Researcher: The target is a bacterial DUF4279 domain-containing protein, and the site is a set of strands with their neighbouring loops. The binder is a nanobody, and both chains are numbered sequentially, without an antibody scheme.

Target sequence: MSKWSRRRPPHGQRSNRSAQRPATRRLVAVLRVALQRWPHIMSAQSCGSAASLRFCGDDLDPDELTRLLGCQTTKSERKGEEIVDKGTGNKRTARSGGWRLSAERREPGDFDAQISEIFDRLTDDLNIWQDLTSRFRADVFCGLFMEEGNEGISLSNETLQKLAERGLTIAFDIYDGSDA

Starting nanobody: QVQLQESGGGLVQAGGSLRLSCAASGRDISTLIMGWYRQAPGKEREFVATIFWLGSTKYADSVKGRFTISRDNAKNTVYLQMNSLKPEDTAVYYCAAFAWEEDEDTGFWRFKSYWGQGTQVTVSS

How do they meet?

Modeller: None of these binders has been made or tested, so every structure and outcome is a prediction. The nanobody's CDR3 lies across the target strands around F141 and F145, while CDR2 sits against target G48 and E107. Each variant is compared with the parent, meaning the best design so far.

Researcher: In CDR2, S56 touches target E107 and hydrogen-bonds to it through both backbone and side chain. Is S56→L good or bad for binding?

Modeller: Neither, by prediction, so the parent stays. Leucine still rests against E107 but loses both hydrogen bonds. Those bonds may add little, perhaps because water can replace them.

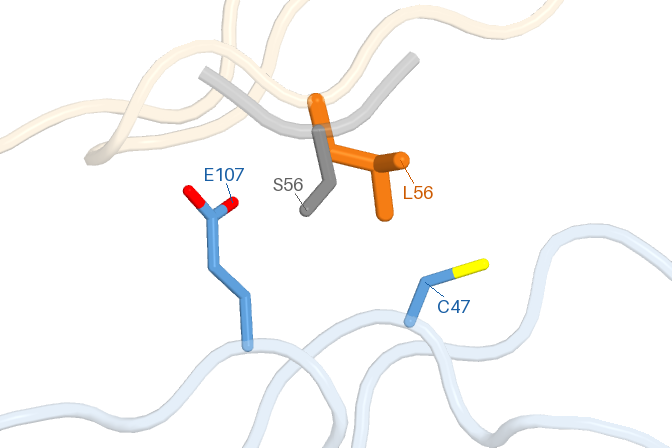
S56→L near target C47 and E107, with the old side chain gray, the new one orange and target residues blue. Dashes in these pictures mark polar contacts in a single prediction; only those that persist from model to model count as bonds in the text.

Researcher: F111 in CDR3 lies against target F145 and Y175. Estimate whether F111→Q improves, impairs or maintains binding.

Modeller: It likely impairs binding severely. The variant cannot be placed reliably, so its contacts are unknown. A polar amide is presumably a poor substitute for a ring in this aromatic cluster.

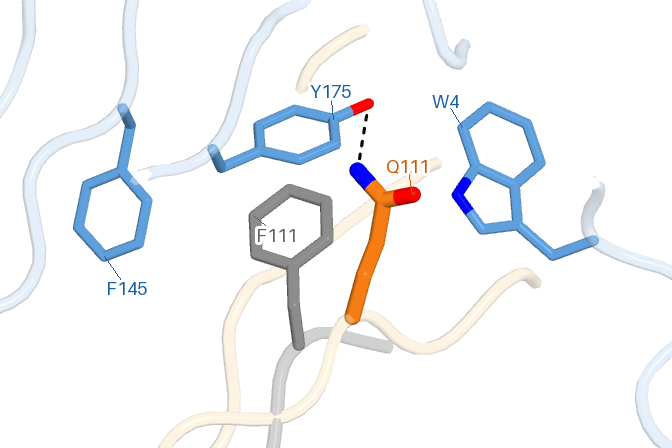
F111→Q with target W4, F145 and Y175.

Researcher: The binder's E104, in CDR3, forms a salt bridge with target R92. Is the E104→P variant predicted to bind more strongly?

Modeller: Yes, it appears to, and it becomes the parent. Proline only grazes R92, so the salt bridge seems dispensable. The contacts alone do not explain the gain.

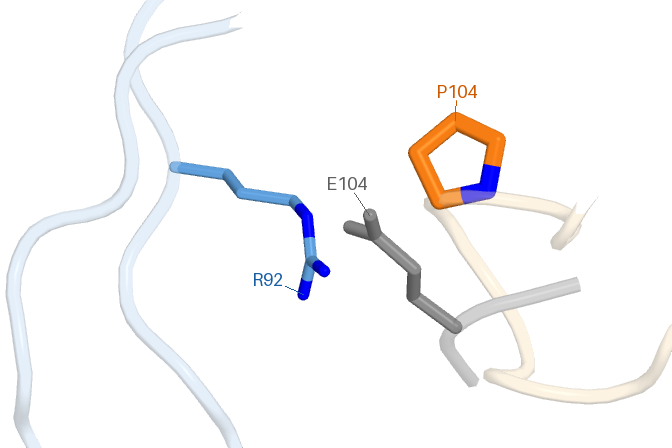
E104→P beside target R92, with the old binder laid onto the new pose.

Researcher: Nearby, binder E102 now forms salt bridges with target K75, R92 and R100, but also sits close to the target's acidic E77. Does E102→D weaken or strengthen the grip?

Modeller: It strengthens the predicted grip and is carried forward. The shorter aspartate keeps only the K75 bridge and no longer approaches E77, which may relieve repulsion. Binder F108 also gains packing against target R54 and C56, and binder W109 against target A50, so the loop may sit better overall.

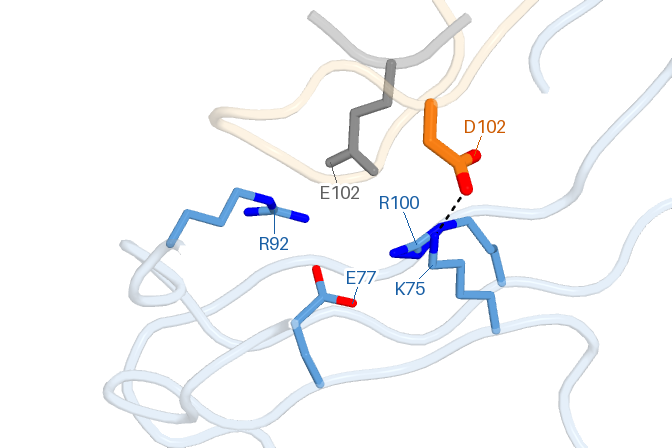
E102→D among target K75, E77, R92 and R100.

Researcher: W53 in CDR2 covers target G48, S49 and R105, and its backbone hydrogen-bonds to E107. Good or bad for binding: W53→Y?

Modeller: Very bad, the prediction says. Tyrosine keeps the R105 contact and the backbone bond but loses G48 and S49. Being aromatic seems insufficient here, and spanning the patch probably takes tryptophan's larger double ring.

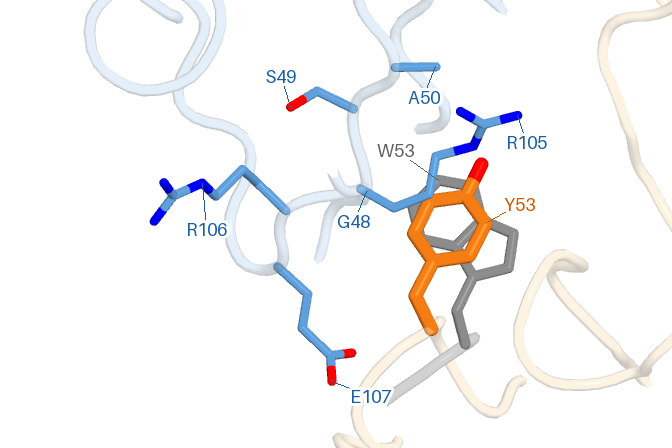
W53→Y with target G48, S49, R105 and E107.

Researcher: K58, at the end of CDR2, touches target S46 and E147. Would you expect K58→N to improve, impair or maintain binding?

Modeller: It likely improves binding, and it joins the parent. Asparagine contacts target Q45 and S46 and hydrogen-bonds to both E147 and the S46 backbone. A short amide may fit these polar groups more precisely than a long, flexible lysine.

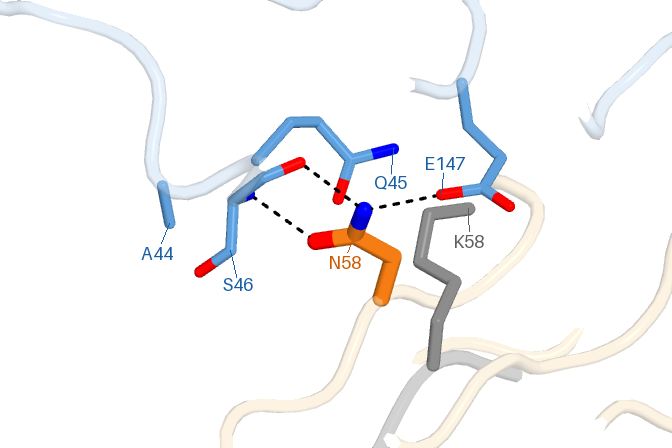
K58→N with target Q45, S46 and E147.

Researcher: Back to binder W53, which still spans target G48, S49 and R105. Is W53→P predicted to bind more strongly?

Modeller: No, it appears to bind far more weakly. Proline hardly reaches target R105 and E107, the nanobody shifts, and its framework Y37 loses target G177 and A180. As with tyrosine, losing the broad ring is a likely cause, and proline may also distort the loop.

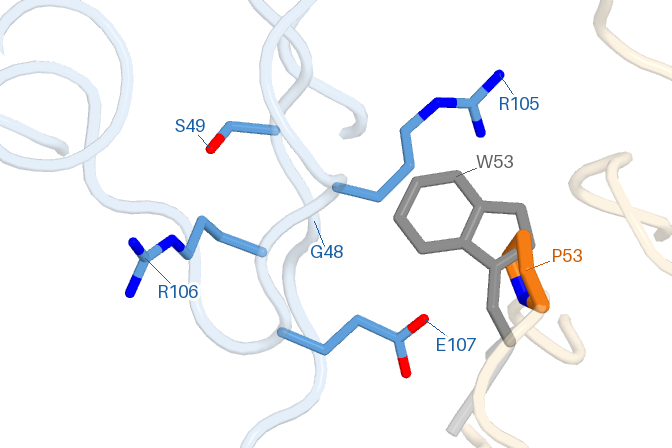
W53→P with target G48, S49, R105 and E107.

Researcher: T106 in CDR3 has no consistent contact with the target. Does T106→S loosen or tighten the grip?

Modeller: Neither, the computed grip is essentially unchanged, and threonine stays. Serine makes no lasting contact either, so the missing methyl group probably has no role at the interface.

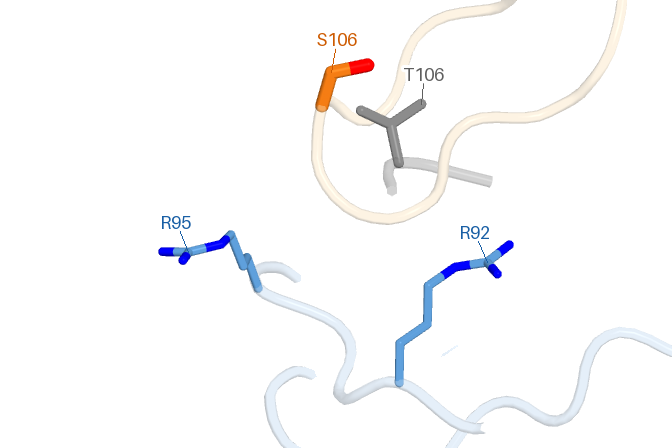
T106→S with target R92 and R95.

Researcher: W109 in CDR3 rests on the target strands at A50, S52 and F141. Is W109→P good or bad for binding?

Modeller: It is predicted to be bad. Proline retains only F141 and the pose moves, with binder N58 losing both hydrogen bonds and binder W100 losing target L144. The tryptophan probably helps seat the whole nanobody, and new contacts elsewhere do not appear to compensate.

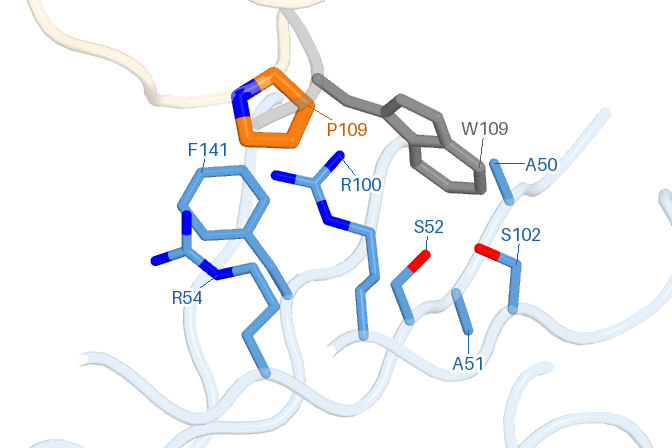
W109→P with target A50, S52 and F141.

Researcher: F52 in CDR2 nestles among target S46, C47, G48, E107 and F145. Estimate the effect of F52→E on binding.

Modeller: It likely impairs binding greatly. Glutamate hydrogen-bonds to the G48 backbone, but gives up most of the ring's packing and puts a negative charge beside E107. Lost packing and repulsion plausibly both contribute.

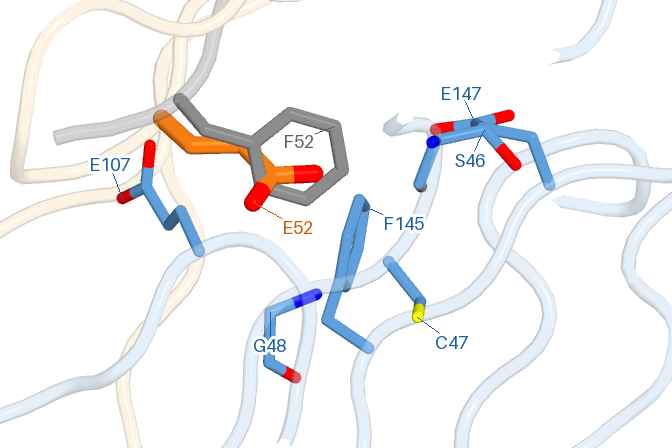
F52→E with target G48, E107 and F145.

Researcher: T57 in CDR2 only brushes target S46. Is the T57→V variant predicted to bind more strongly?

Modeller: No, it appears comparable, and the parent is retained. Valine has a similar shape and brushes S46 just as lightly, suggesting that the threonine hydroxyl contributes little.

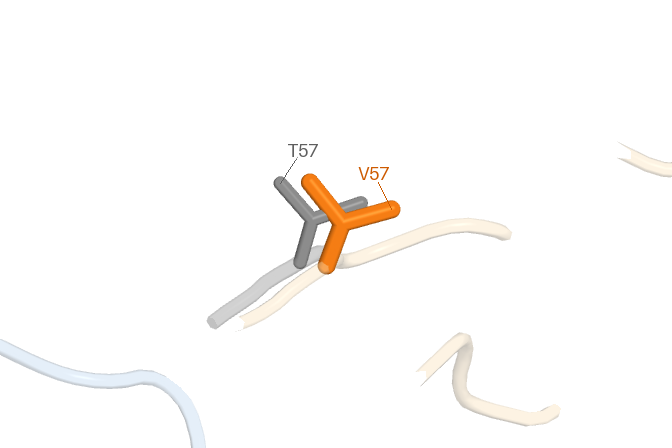
T57→V, with no target residue close enough to be drawn.

Researcher: Take binder W109 again, lying on target A50, S52 and F141. Does W109→G weaken or strengthen the grip?

Modeller: It weakens the modelled grip. Glycine makes only glancing contact with target R54 and F141, the pose shifts, and binder N58 again loses its original hydrogen bonds. Since flexible glycine and rigid proline both fall short, the missing bulk is the likelier cause.

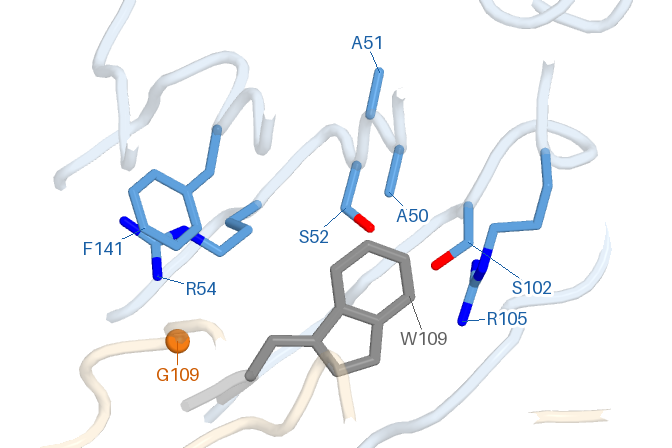
W109→G with target A50, S52, R54 and F141.

Researcher: Binder T106 still lacks a regular partner on the target. Good or bad for binding: the longer side chain of T106→Q?

Modeller: Neither, as computed, so it is not kept. Glutamine just skims target R95 and S96, while target R100 trades a hydrogen bond with the binder's G107 backbone for a salt bridge with binder D102. Together with the serine result, this suggests a tolerant position.

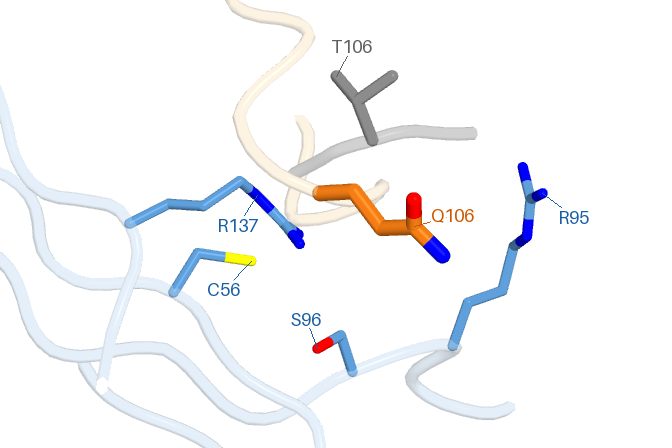
T106→Q near target R95 and S96, with the old binder laid onto the new pose.

Researcher: L54 in CDR2 leans on target E107 and hydrogen-bonds to it through the backbone. Should L54→Y improve, impair or maintain binding?

Modeller: It likely impairs binding sharply. Tyrosine keeps those contacts, adds target R105 and hydrogen-bonds to the target's E104. However, the binder's framework Y37 loses target G177 and A180, and its F47 loses target S178. The larger ring may gain local contacts at the expense of the fit elsewhere.

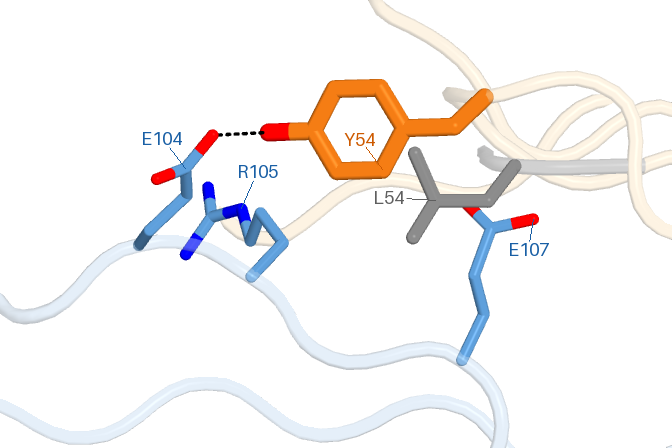
L54→Y with target E104, R105 and E107.

Researcher: In the current parent, the backbone of P104 hydrogen-bonds to target R92. Is P104→D predicted to bind more strongly?

Modeller: No, it appears comparable, so proline stays. Aspartate makes the same backbone bond. That suggests the earlier gain over glutamate depends on neither proline's rigidity nor removal of the charge, and a shorter side chain may simply fit better.

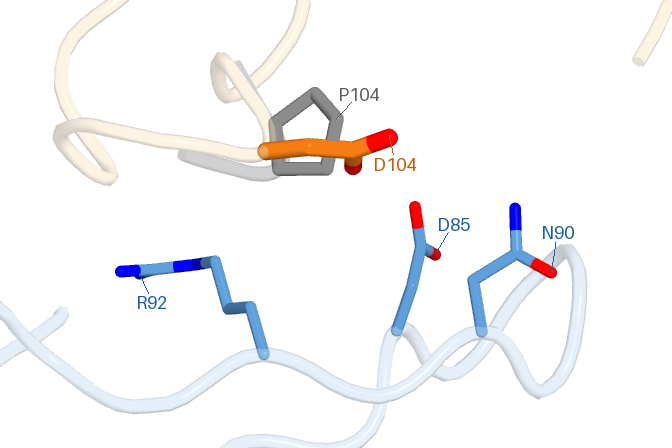
P104→D with target D85, N90 and R92.

Researcher: G55 in CDR2 offers another backbone hydrogen bond to target E107. Does G55→Y loosen or tighten the grip?

Modeller: It is expected to loosen it. The bond disappears, and tyrosine scarcely meets E107. Glycine can adopt backbone angles that other residues disfavor, which this turn may need in order to wrap around the glutamate.

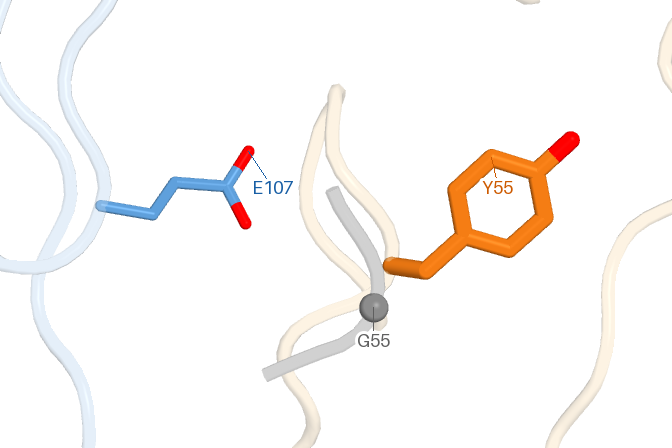
G55→Y beside target E107.

Researcher: Binder F52 touches the target's acidic E107 as well as S46, C47, G48 and F145. Is F52→K good or bad for binding?

Modeller: Very bad in the prediction, and no dependable bound structure emerges. Opposite charges at this position both fare poorly, which points to the lost ring as the shared problem.

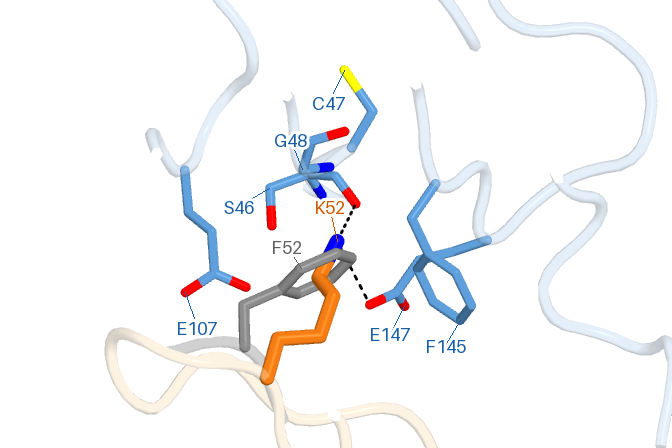
F52→K with target S46, C47, G48, E107 and F145.

Researcher: With binder F52 in that same pocket, estimate whether the hydrophobic mutation F52→V improves, impairs or maintains binding.

Modeller: It likely impairs binding by a wide margin. Valine reaches only target E107, the nanobody shifts, and its N58 loses the bond to the target's S46 backbone. The pocket seems to need phenylalanine's size and flat shape as well as its hydrophobicity.

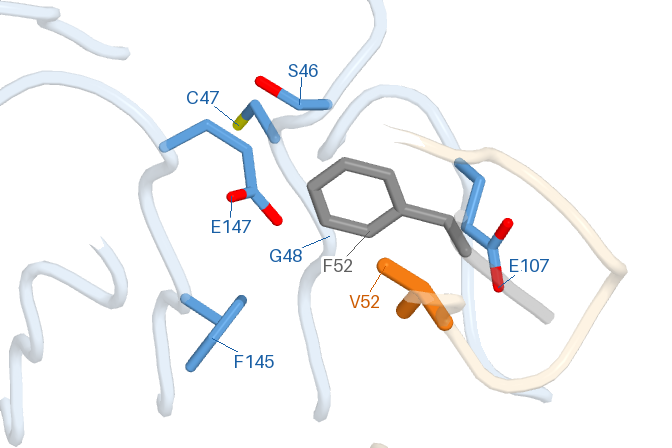
F52→V with target S46, C47, G48, E107 and F145.

Researcher: Which design ranks best overall?

Modeller: The one carrying K58→N, E102→D and E104→P. It is predicted to bind far better than the starting nanobody, and its interface is modelled with confidence.

Final sequence: QVQLQESGGGLVQAGGSLRLSCAASGRDISTLIMGWYRQAPGKEREFVATIFWLGSTNYADSVKGRFTISRDNAKNTVYLQMNSLKPEDTAVYYCAAFAWEDDPDTGFWRFKSYWGQGTQVTVSS

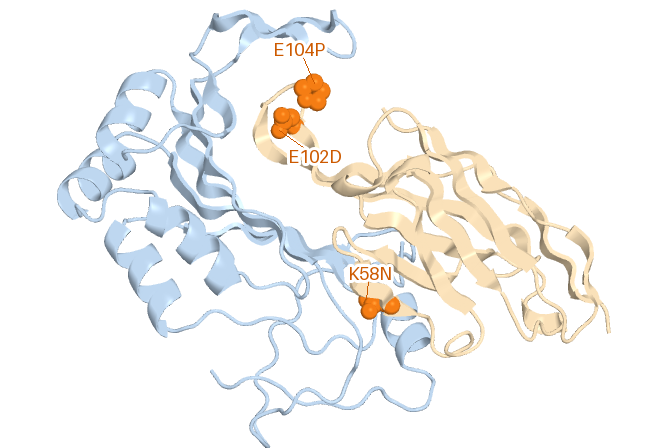
The final complex, with the target pale blue, the binder pale orange and side chains that differ from the start as orange spheres.

Researcher: So what does this target want from a binder?

Modeller: The predictions favor large aromatic side chains at four binder positions: F52 between target G48 and F145, W53 across target G48, S49 and R105, W109 over target A50 and F141, and F111 against target F145 and Y175. Binder W100 and framework Y37 and F47 also contact the target, though no variant tests them directly.

Around that core, the predictions favor short side chains on the binder: asparagine at 58 for hydrogen bonds to target S46 and E147, aspartate at 102 to pair with target K75 while avoiding E77, and proline or aspartate at 104. They also favor keeping binder L54 and G55, whose backbones cradle target E107. Binder positions 56, 57 and 106 tolerate the mutations tried.

The changes expected to cost binding are shrinking the aromatic anchors, putting either charge at binder position 52, and adding bulky rings at 54 or 55, even where a ring makes extra local contacts.